Mutating a nanobody against a PsbP C-terminal domain-containing protein

The starting design was a 120-residue nanobody that sat against its target with all three CDRs and part of its framework. The target was a PsbP C-terminal domain-containing protein from flowering plants (Mesangiospermae), possibly just one domain of it. Every complex described here was a computed model, and every binding outcome a prediction drawn from such models rather than a measurement.

Target sequence: MESFGKVEEFAETLVSGLDRSWQRPAGVAAKLISCKSSNGFYNIEYTLQKPGESCRHIFSKIGMANNGYYNRLFTVTGQFMEEETDKYSSSVQKTVSSFKFT

Starting nanobody: QVQLQESGGGLVQAGGSLRLSCAASGSDHFILGMGWYRQAPGKQRELVAAINFLGGEKYANSVKGRFTISRDNAANTVYLQMNSLKPEDTAVYYCNVLALSGGYEFNYYWGQGTQVTVSS

Modelled complex:
């Protein structure tokens, strides 16, 4: 992950890019909620609102692996609709945060 | 869906230069990284060079100092300048793109490849 800079810069640039992508549908809005770098992973929490849809709440755990030939991003992403936060937020966050390389 | 259009391959004498291009197009995507892999007959496909959306660059040791990756952010296009080419650089070169699609789905996309042949 170090080639992607600090987790705050990565997360802010990624979420801003979702809001300002030149090819995205009009009216898309994204908001960064939190970010943390831990054990070689970036952990990012954000919301995504598309026109005509419920707001999505998203947890992504992002890591990089290299085997001498390939440099690959590995991701685990969990999401739920924002109105379902009380029901799903804890379990989705726990599941996503448990991802590790073995 | 991201579509990749590669160009710039061909036949060149040892010591010569080539410039590869790869343009990415599509809707509802944000490109996190672009790069080049190569595969010679009987060998594994290997990373040559990559550049990410924050400007971080990575090179295979065998090409450092000879190859330069660059990106045109406005055109979603990546370039590979290949100088001082050697016969061992002969391979099919593949464009590779990492994108966040739909705002939450990370996907890799691959070009069809372009042949680079370096004659002695």
């Amino acid at each position: 992950m170090e080639s992607f800079g600090k987790v705050e810069e990565f997360a802010e640039t990624l979420v801003s890019g979702l809001d300002r992508s030149w090819q995205r549908p009009a009216g898309v809005a994204a908001k960064l909620i939190s970010c943390k770098s831990s054990n070689g992973f970036y952990n990012i929490e954000y919301t995504l609102q598309k026109p005509g849809e419920s707001c999505r709440h998203i947890f992504s755990k992002i890591g990089m692996a290299n085997n001498g030939y390939y440099n690959r991003l590995f991701t685990v992403t969990g999401q739920f609709m924002e109105e379902e936060t009380d029901k799903y937020s804890s379990s989705v966050q726990k599941t996503v945060s448990s991802f590790k390389f073995t | 869906q991201v579509q990749l259009q590669e160009s710039g391959g061909g036949l060149v004498q040892a010591g010569g230069s080539l410039r590869l291009s790869c343009a990415a197009s599509g809707s509802d995507h944000f490109i996190l990284g672009m790069g080049w892999y190569r595969q010679a007959p009987g060998k594994q496909r290997e990373l040559v060079a990559a550049i990410n959306f924050l400007g971080g660059e990575k090179y295979a040791n065998s090409v450092k100092g000879r190859f330069t990756i660059s990106r045109d952010n406005a055109a979603n296009t990546v370039y590979l300048q290949m100088n001082s080419l050697k016969p061992e650089d002969t391979a099919v070169y593949y464009c590779n793109v990492l994108a966040l699609s739909g705002g939450y789905e990370f996907n890799y996309y691959w070009g069809q490849g372009t042949q680079v042949t370096v004659s002695s």

Numbering runs sequentially along each chain and follows no antibody scheme. In CDR1, the binder's S27, D28 and H29 hydrogen-bonded to target Q23, and D28 formed a salt bridge with target K50. Binder F30, L32, N52, F53 and L54 covered a helical surface that included target F4, F10, T13 and L14. CDR3 reached from target L14 and L18 onto the strands bearing Y46, I62, L73 and T75, while the framework leaned on target Y69, Y70 and N71. Each mutant was compared with the best design up to that point, called the parent sequence.

The first mutant, D28V in CDR1, lowered computed binding. The aspartate had made a backbone-to-backbone hydrogen bond with target Q23 as well as its salt bridge to K50. Valine cannot pair with a charge, but the mutant could not be placed reliably on the target, so the cause remained uncertain.

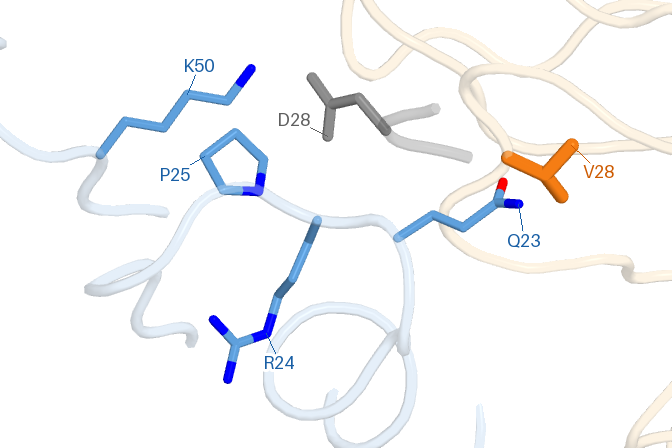
D28V laid onto the earlier design's pose, with the old side chain in gray, the new one in orange and target Q23, R24, P25 and K50 in blue. Each close-up shows one of several predicted models, with close polar atoms joined by dashes; the text follows the consensus of the predictions, so the two can differ.

With H29R+L98V, the modelled interface deteriorated sharply. H29 in CDR1 had hydrogen-bonded to target Q23, and L98 in CDR3 had rested against target L73. No dependable pose emerged, and the effect of a longer, charged residue at 29 could not be separated from that of a shorter one at 98.

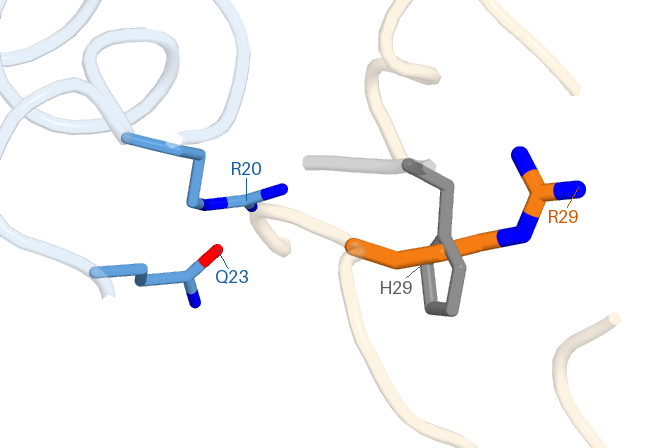
H29R beside target R20 and Q23.

L100P in CDR3 sent computed binding far down. The leucine had nestled against target L14 and L18, a hydrophobic patch on the helix. Proline has less reach and restricts the backbone, so it may have both uncovered that patch and distorted the loop, although there was no trustworthy pose to confirm this.

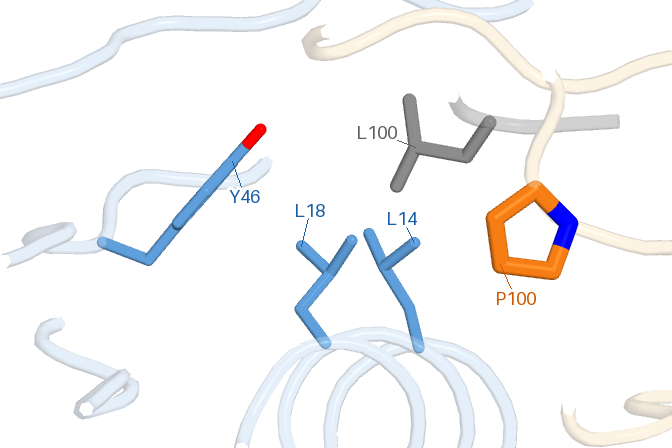
L100P with target L14, L18 and Y46.

L100F, at the same position, made the modelled interface deteriorate. Phenylalanine kept the hydrophobic character that suited target L14 and L18, which suggested that the trouble lay in the size or shape of its ring. Its own contacts were unknown, because the binder's placement was again uncertain.

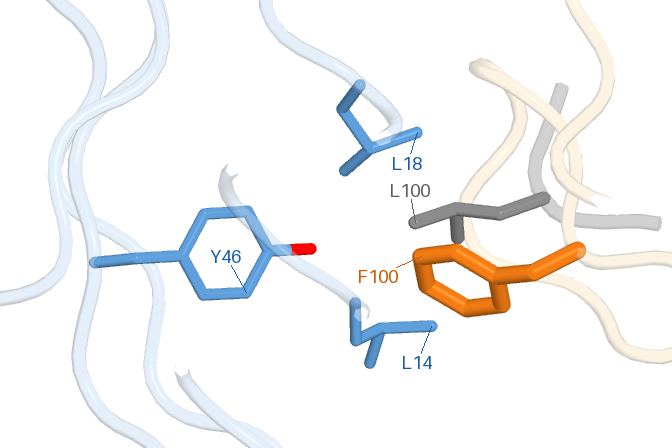
L100F with target L14, L18 and Y46.

L32V in CDR1 left computed binding about level. Leucine had touched target F10 and L14, whereas valine lay against target F4. One hydrophobic contact seemed to stand in for the others with no net benefit, and the parent sequence kept its leucine.

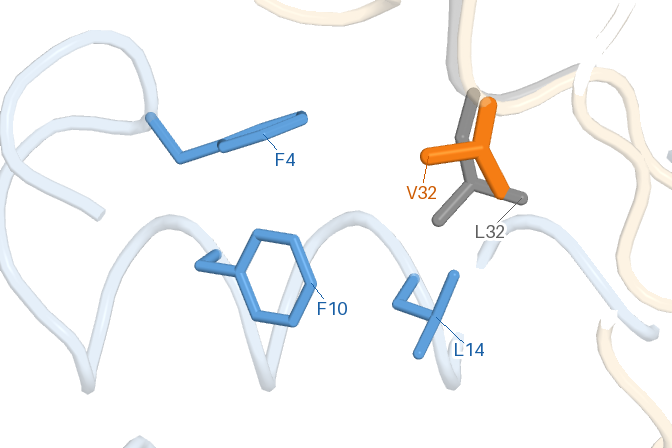
L32V among target F4, F10 and L14.

For L98P+Y104F, both in CDR3, computed binding dropped steeply. L98 had contacted target L73 and Y104 had lain against target R56, but the mutant had no reliable pose. A proline near the base of the loop could have disturbed its shape, though the loss of the tyrosine hydroxyl could not be excluded as a cause.

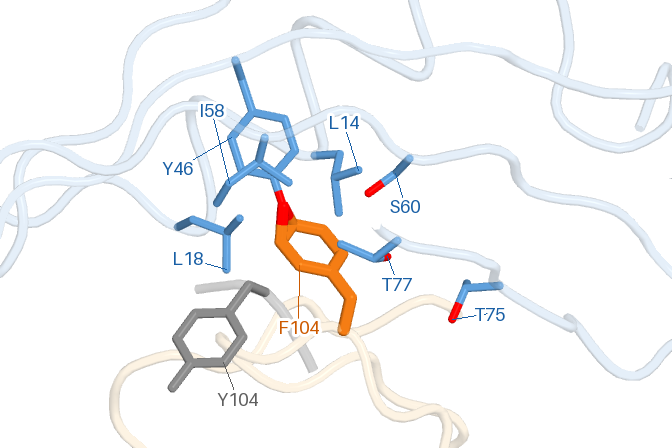
Y104F with target L14, L18, Y46, I58, S60, T75 and T77.

L100I improved the modelled interface. Isoleucine met target L14 and L18 just as leucine had, but contacts shifted around it: binder Y104 moved from target R56 to the hydrophobic I58, and binder D28 and G102 both let go of target K50. The K50 salt bridge was therefore dispensable in this setting. Taken with the proline and phenylalanine results, this suggested that position 100 favored a medium-sized aliphatic residue, with isoleucine's branching perhaps seating the loop better. L100I became part of the parent sequence.

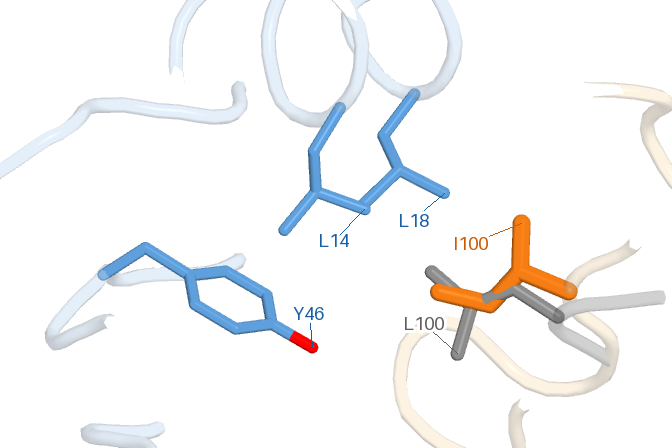
L100I with target L14, L18 and Y46.

Computed binding went down with I51V+Y108G. Position 51 in CDR2 made no lasting target contact with either side chain. In CDR3, glycine gave up the contact that Y108 had made with target L73, and binder L32 also came away from target L14. Stripping the side chain from 108 looked the likelier cause, but neither mutation was tested alone.

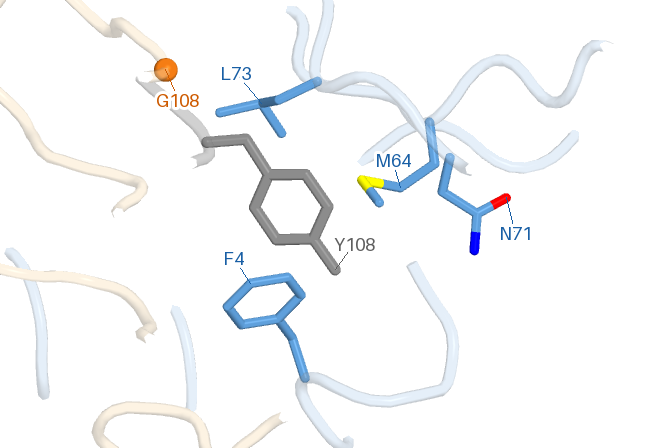
Y108G near target F4, M64, N71 and L73.

The modelled interface deteriorated with Y108W. Tryptophan sat on target L73 as tyrosine had, and its larger ring found no additional partner. The extra bulk may have been awkward there, though the contacts themselves did not explain the decline.

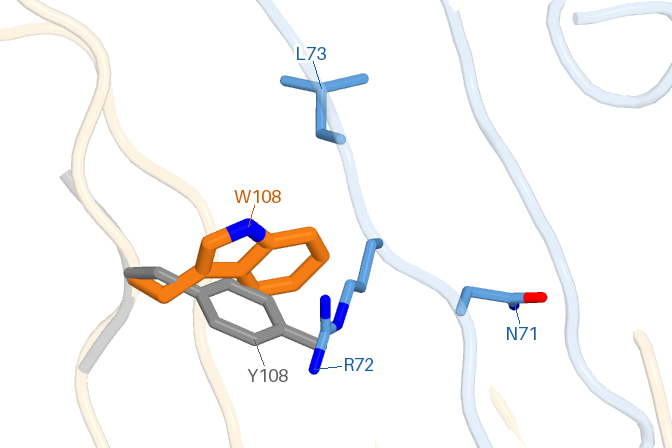
Y108W near target N71, R72 and L73, with the old binder laid onto the new pose.

N52I in CDR2 brought computed binding down. Both asparagine and isoleucine touched target F4, so no lost contact accounted for the result. A small polar side chain possibly suited this spot better than a branched, greasy one, despite the aromatic neighbor.

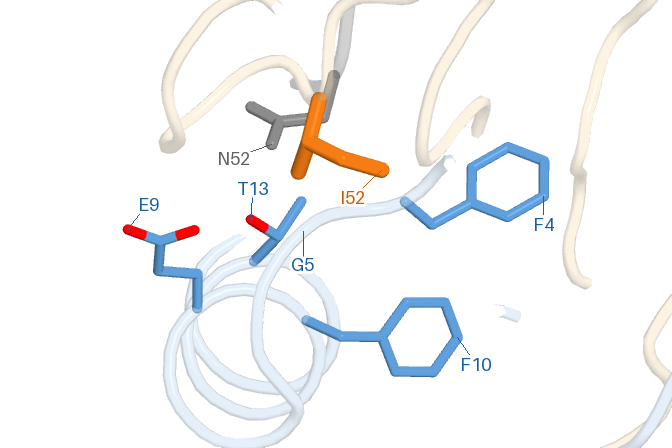
N52I with target F4, G5, E9, F10 and T13.

With F30N in CDR1, the modelled interface deteriorated. The phenylalanine had lain over target G17, where the absence of a side chain lets a flat ring approach the helix closely. Asparagine only grazed target G17 and L18. A new backbone hydrogen bond between framework R45 and target Y69 apparently did not make up for the lost coverage.

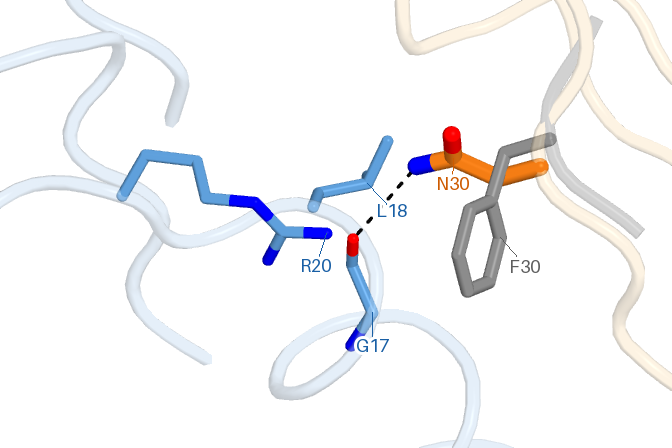
F30N beside target G17, L18 and R20.

L98Y+Y108F produced a large fall in computed binding. Both new rings still reached target L73, F108 added target R72, and binder Y104 picked up target R56 and Q79. Touching more residues was thus no guarantee of a better fit. Two aromatic rings around target L73 may have crowded each other, but the blame could not be assigned to either mutation.

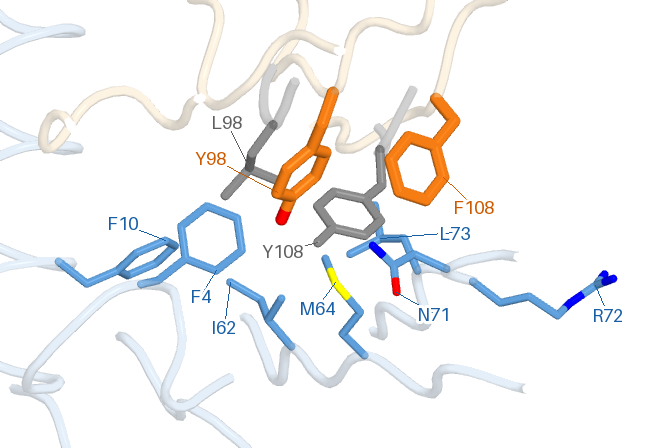
L98Y+Y108F with target F4, F10, I62, M64, N71, R72 and L73.

G103L in CDR3 caused the modelled interface to deteriorate badly. The glycine backbone had hydrogen-bonded to target Y46, and leucine traded that bond for a contact with target L48. Glycine can adopt backbone angles that are costly for other residues, and the loop plausibly needed that freedom, or simply the lack of bulk, to reach the tyrosine.

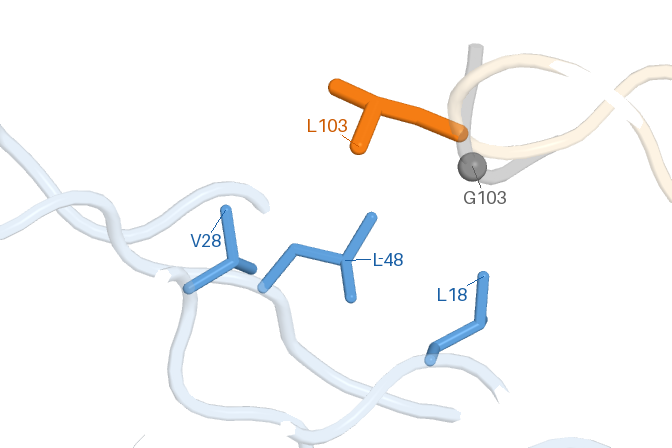
G103L near target L18, V28 and L48.

When L98V was made alone, computed binding went down. Valine still touched target L73. Elsewhere, binder L47 gained target N71 and binder Y104 gained target Q79, while binder L32 lost target L14. The shorter side chain may have filled the space less well and let the binder shift. It could have contributed to the earlier H29R+L98V result too, although that mutant had a different parent sequence.

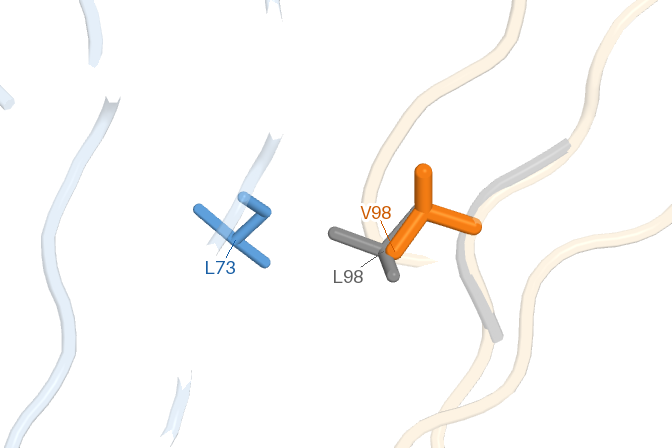
L98V against target L73, with the old binder laid onto the new pose.

Computed binding went up with Y108M. Methionine kept the contact with target L73 and also reached target M64. As neither glycine nor tryptophan had helped here, a reasonable inference was that this hydrophobic patch on the strands suited a slim, flexible chain able to follow its contours. Y108M joined L100I in the parent sequence.

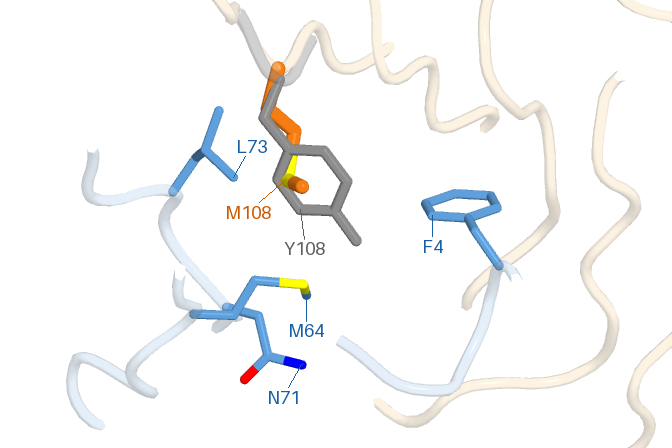
Y108M with target F4, M64, N71 and L73.

With G33L+L54R, the modelled interface improved. In CDR1, G33 had scarcely reached target F4, and leucine supplied a side chain to press against that ring. In CDR2, L54 had rested on target E12 and T13. Arginine kept both contacts, added salt bridges to target E9 and E12, and hydrogen-bonded to T13, a natural match for this acidic face of the helix.

The surroundings also changed. Binder F30 gained target L18, binder L32 gained target F10, and framework Y37 formed a hydrogen bond to target S3. Binder A50 and N52 lost their contacts with target F4, including a hydrogen bond from N52 to its backbone. Both mutations made chemical sense, but neither was isolated, so the credit belonged to the pair. Both were carried into the parent sequence.

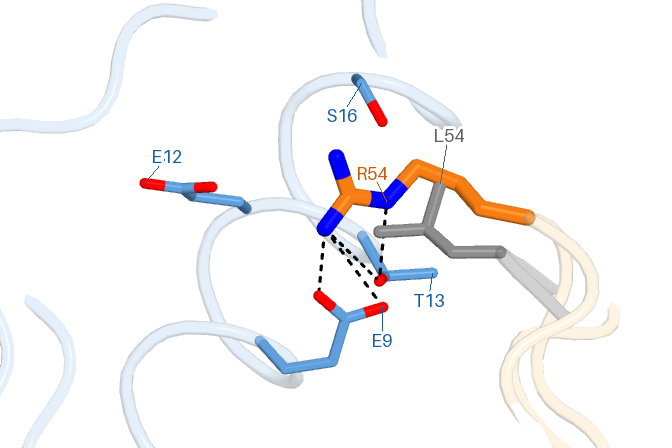
L54R with target E9, E12, T13 and S16.

F53S in CDR2 left computed binding essentially unchanged. The phenylalanine had contacted target G17, while serine merely brushed target T13, and framework Q44 gained a contact with target G68. The ring seemed to matter less than that of binder F30, unless the framework contact offset its loss. The mutation was not kept.

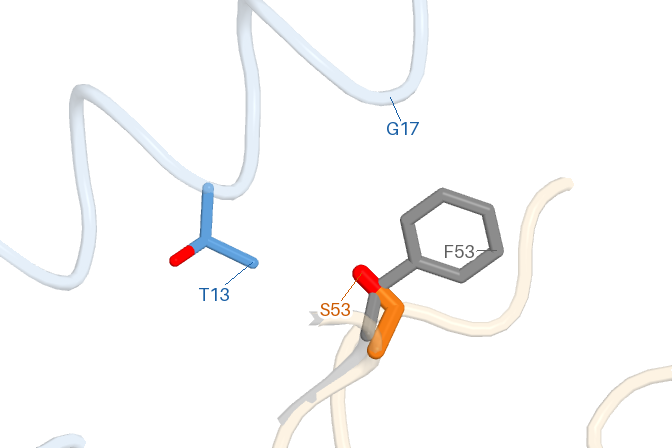
F53S beside target T13 and G17.

The best design overall carried G33L+L54R+L100I+Y108M. Its computed binding was far above that of the starting nanobody, and its interface was predicted with confidence.

Final nanobody: QVQLQESGGGLVQAGGSLRLSCAASGSDHFILLMGWYRQAPGKQRELVAAINFRGGEKYANSVKGRFTISRDNAANTVYLQMNSLKPEDTAVYYCNVLAISGGYEFNMYWGQGTQVTVSS

In this model, binder L33, L98 and M108 gathered around target F4, and binder F106 bridged target F10 and L14 on the helix and I62 and T75 on the strands. Binder N52 hydrogen-bonded to target E9. Framework Y37 and L47, which had begun near target Y69 to N71, now lay by target S3, with L47 also touching E2.

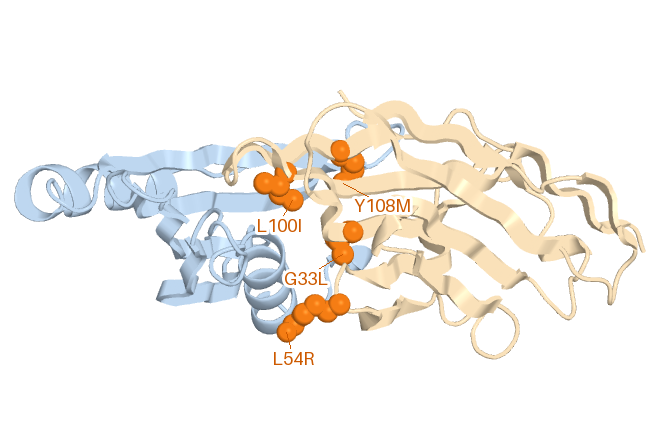
The whole final complex, with the target in pale blue, the binder in pale orange and the side chains that differ from the start as orange spheres.

Against this target, the predictions favored a binder that covered the hydrophobic surface formed by target F4, F10, L14, L18, M64 and L73 with well-fitted, largely aliphatic side chains: leucine at 98, isoleucine at 100 and methionine at 108. They also favored leucine at 33 together with arginine at 54, the latter facing target E9 and E12. Worth keeping in the binder were the ring at 30 over target G17, the small polar asparagine at 52, and the glycine at 103 whose backbone bonded to target Y46. Binder F106 and Y104 were well engaged, though neither was tested alone, while positions 32 and 53 each tolerated a smaller residue. The changes to avoid were proline or phenylalanine at 100, tryptophan at 108, leucine at 103 and a shorter side chain at 98, along with the combinations that put proline or tyrosine at 98 or glycine at 108. Valine at 28 was also disfavored in the starting design.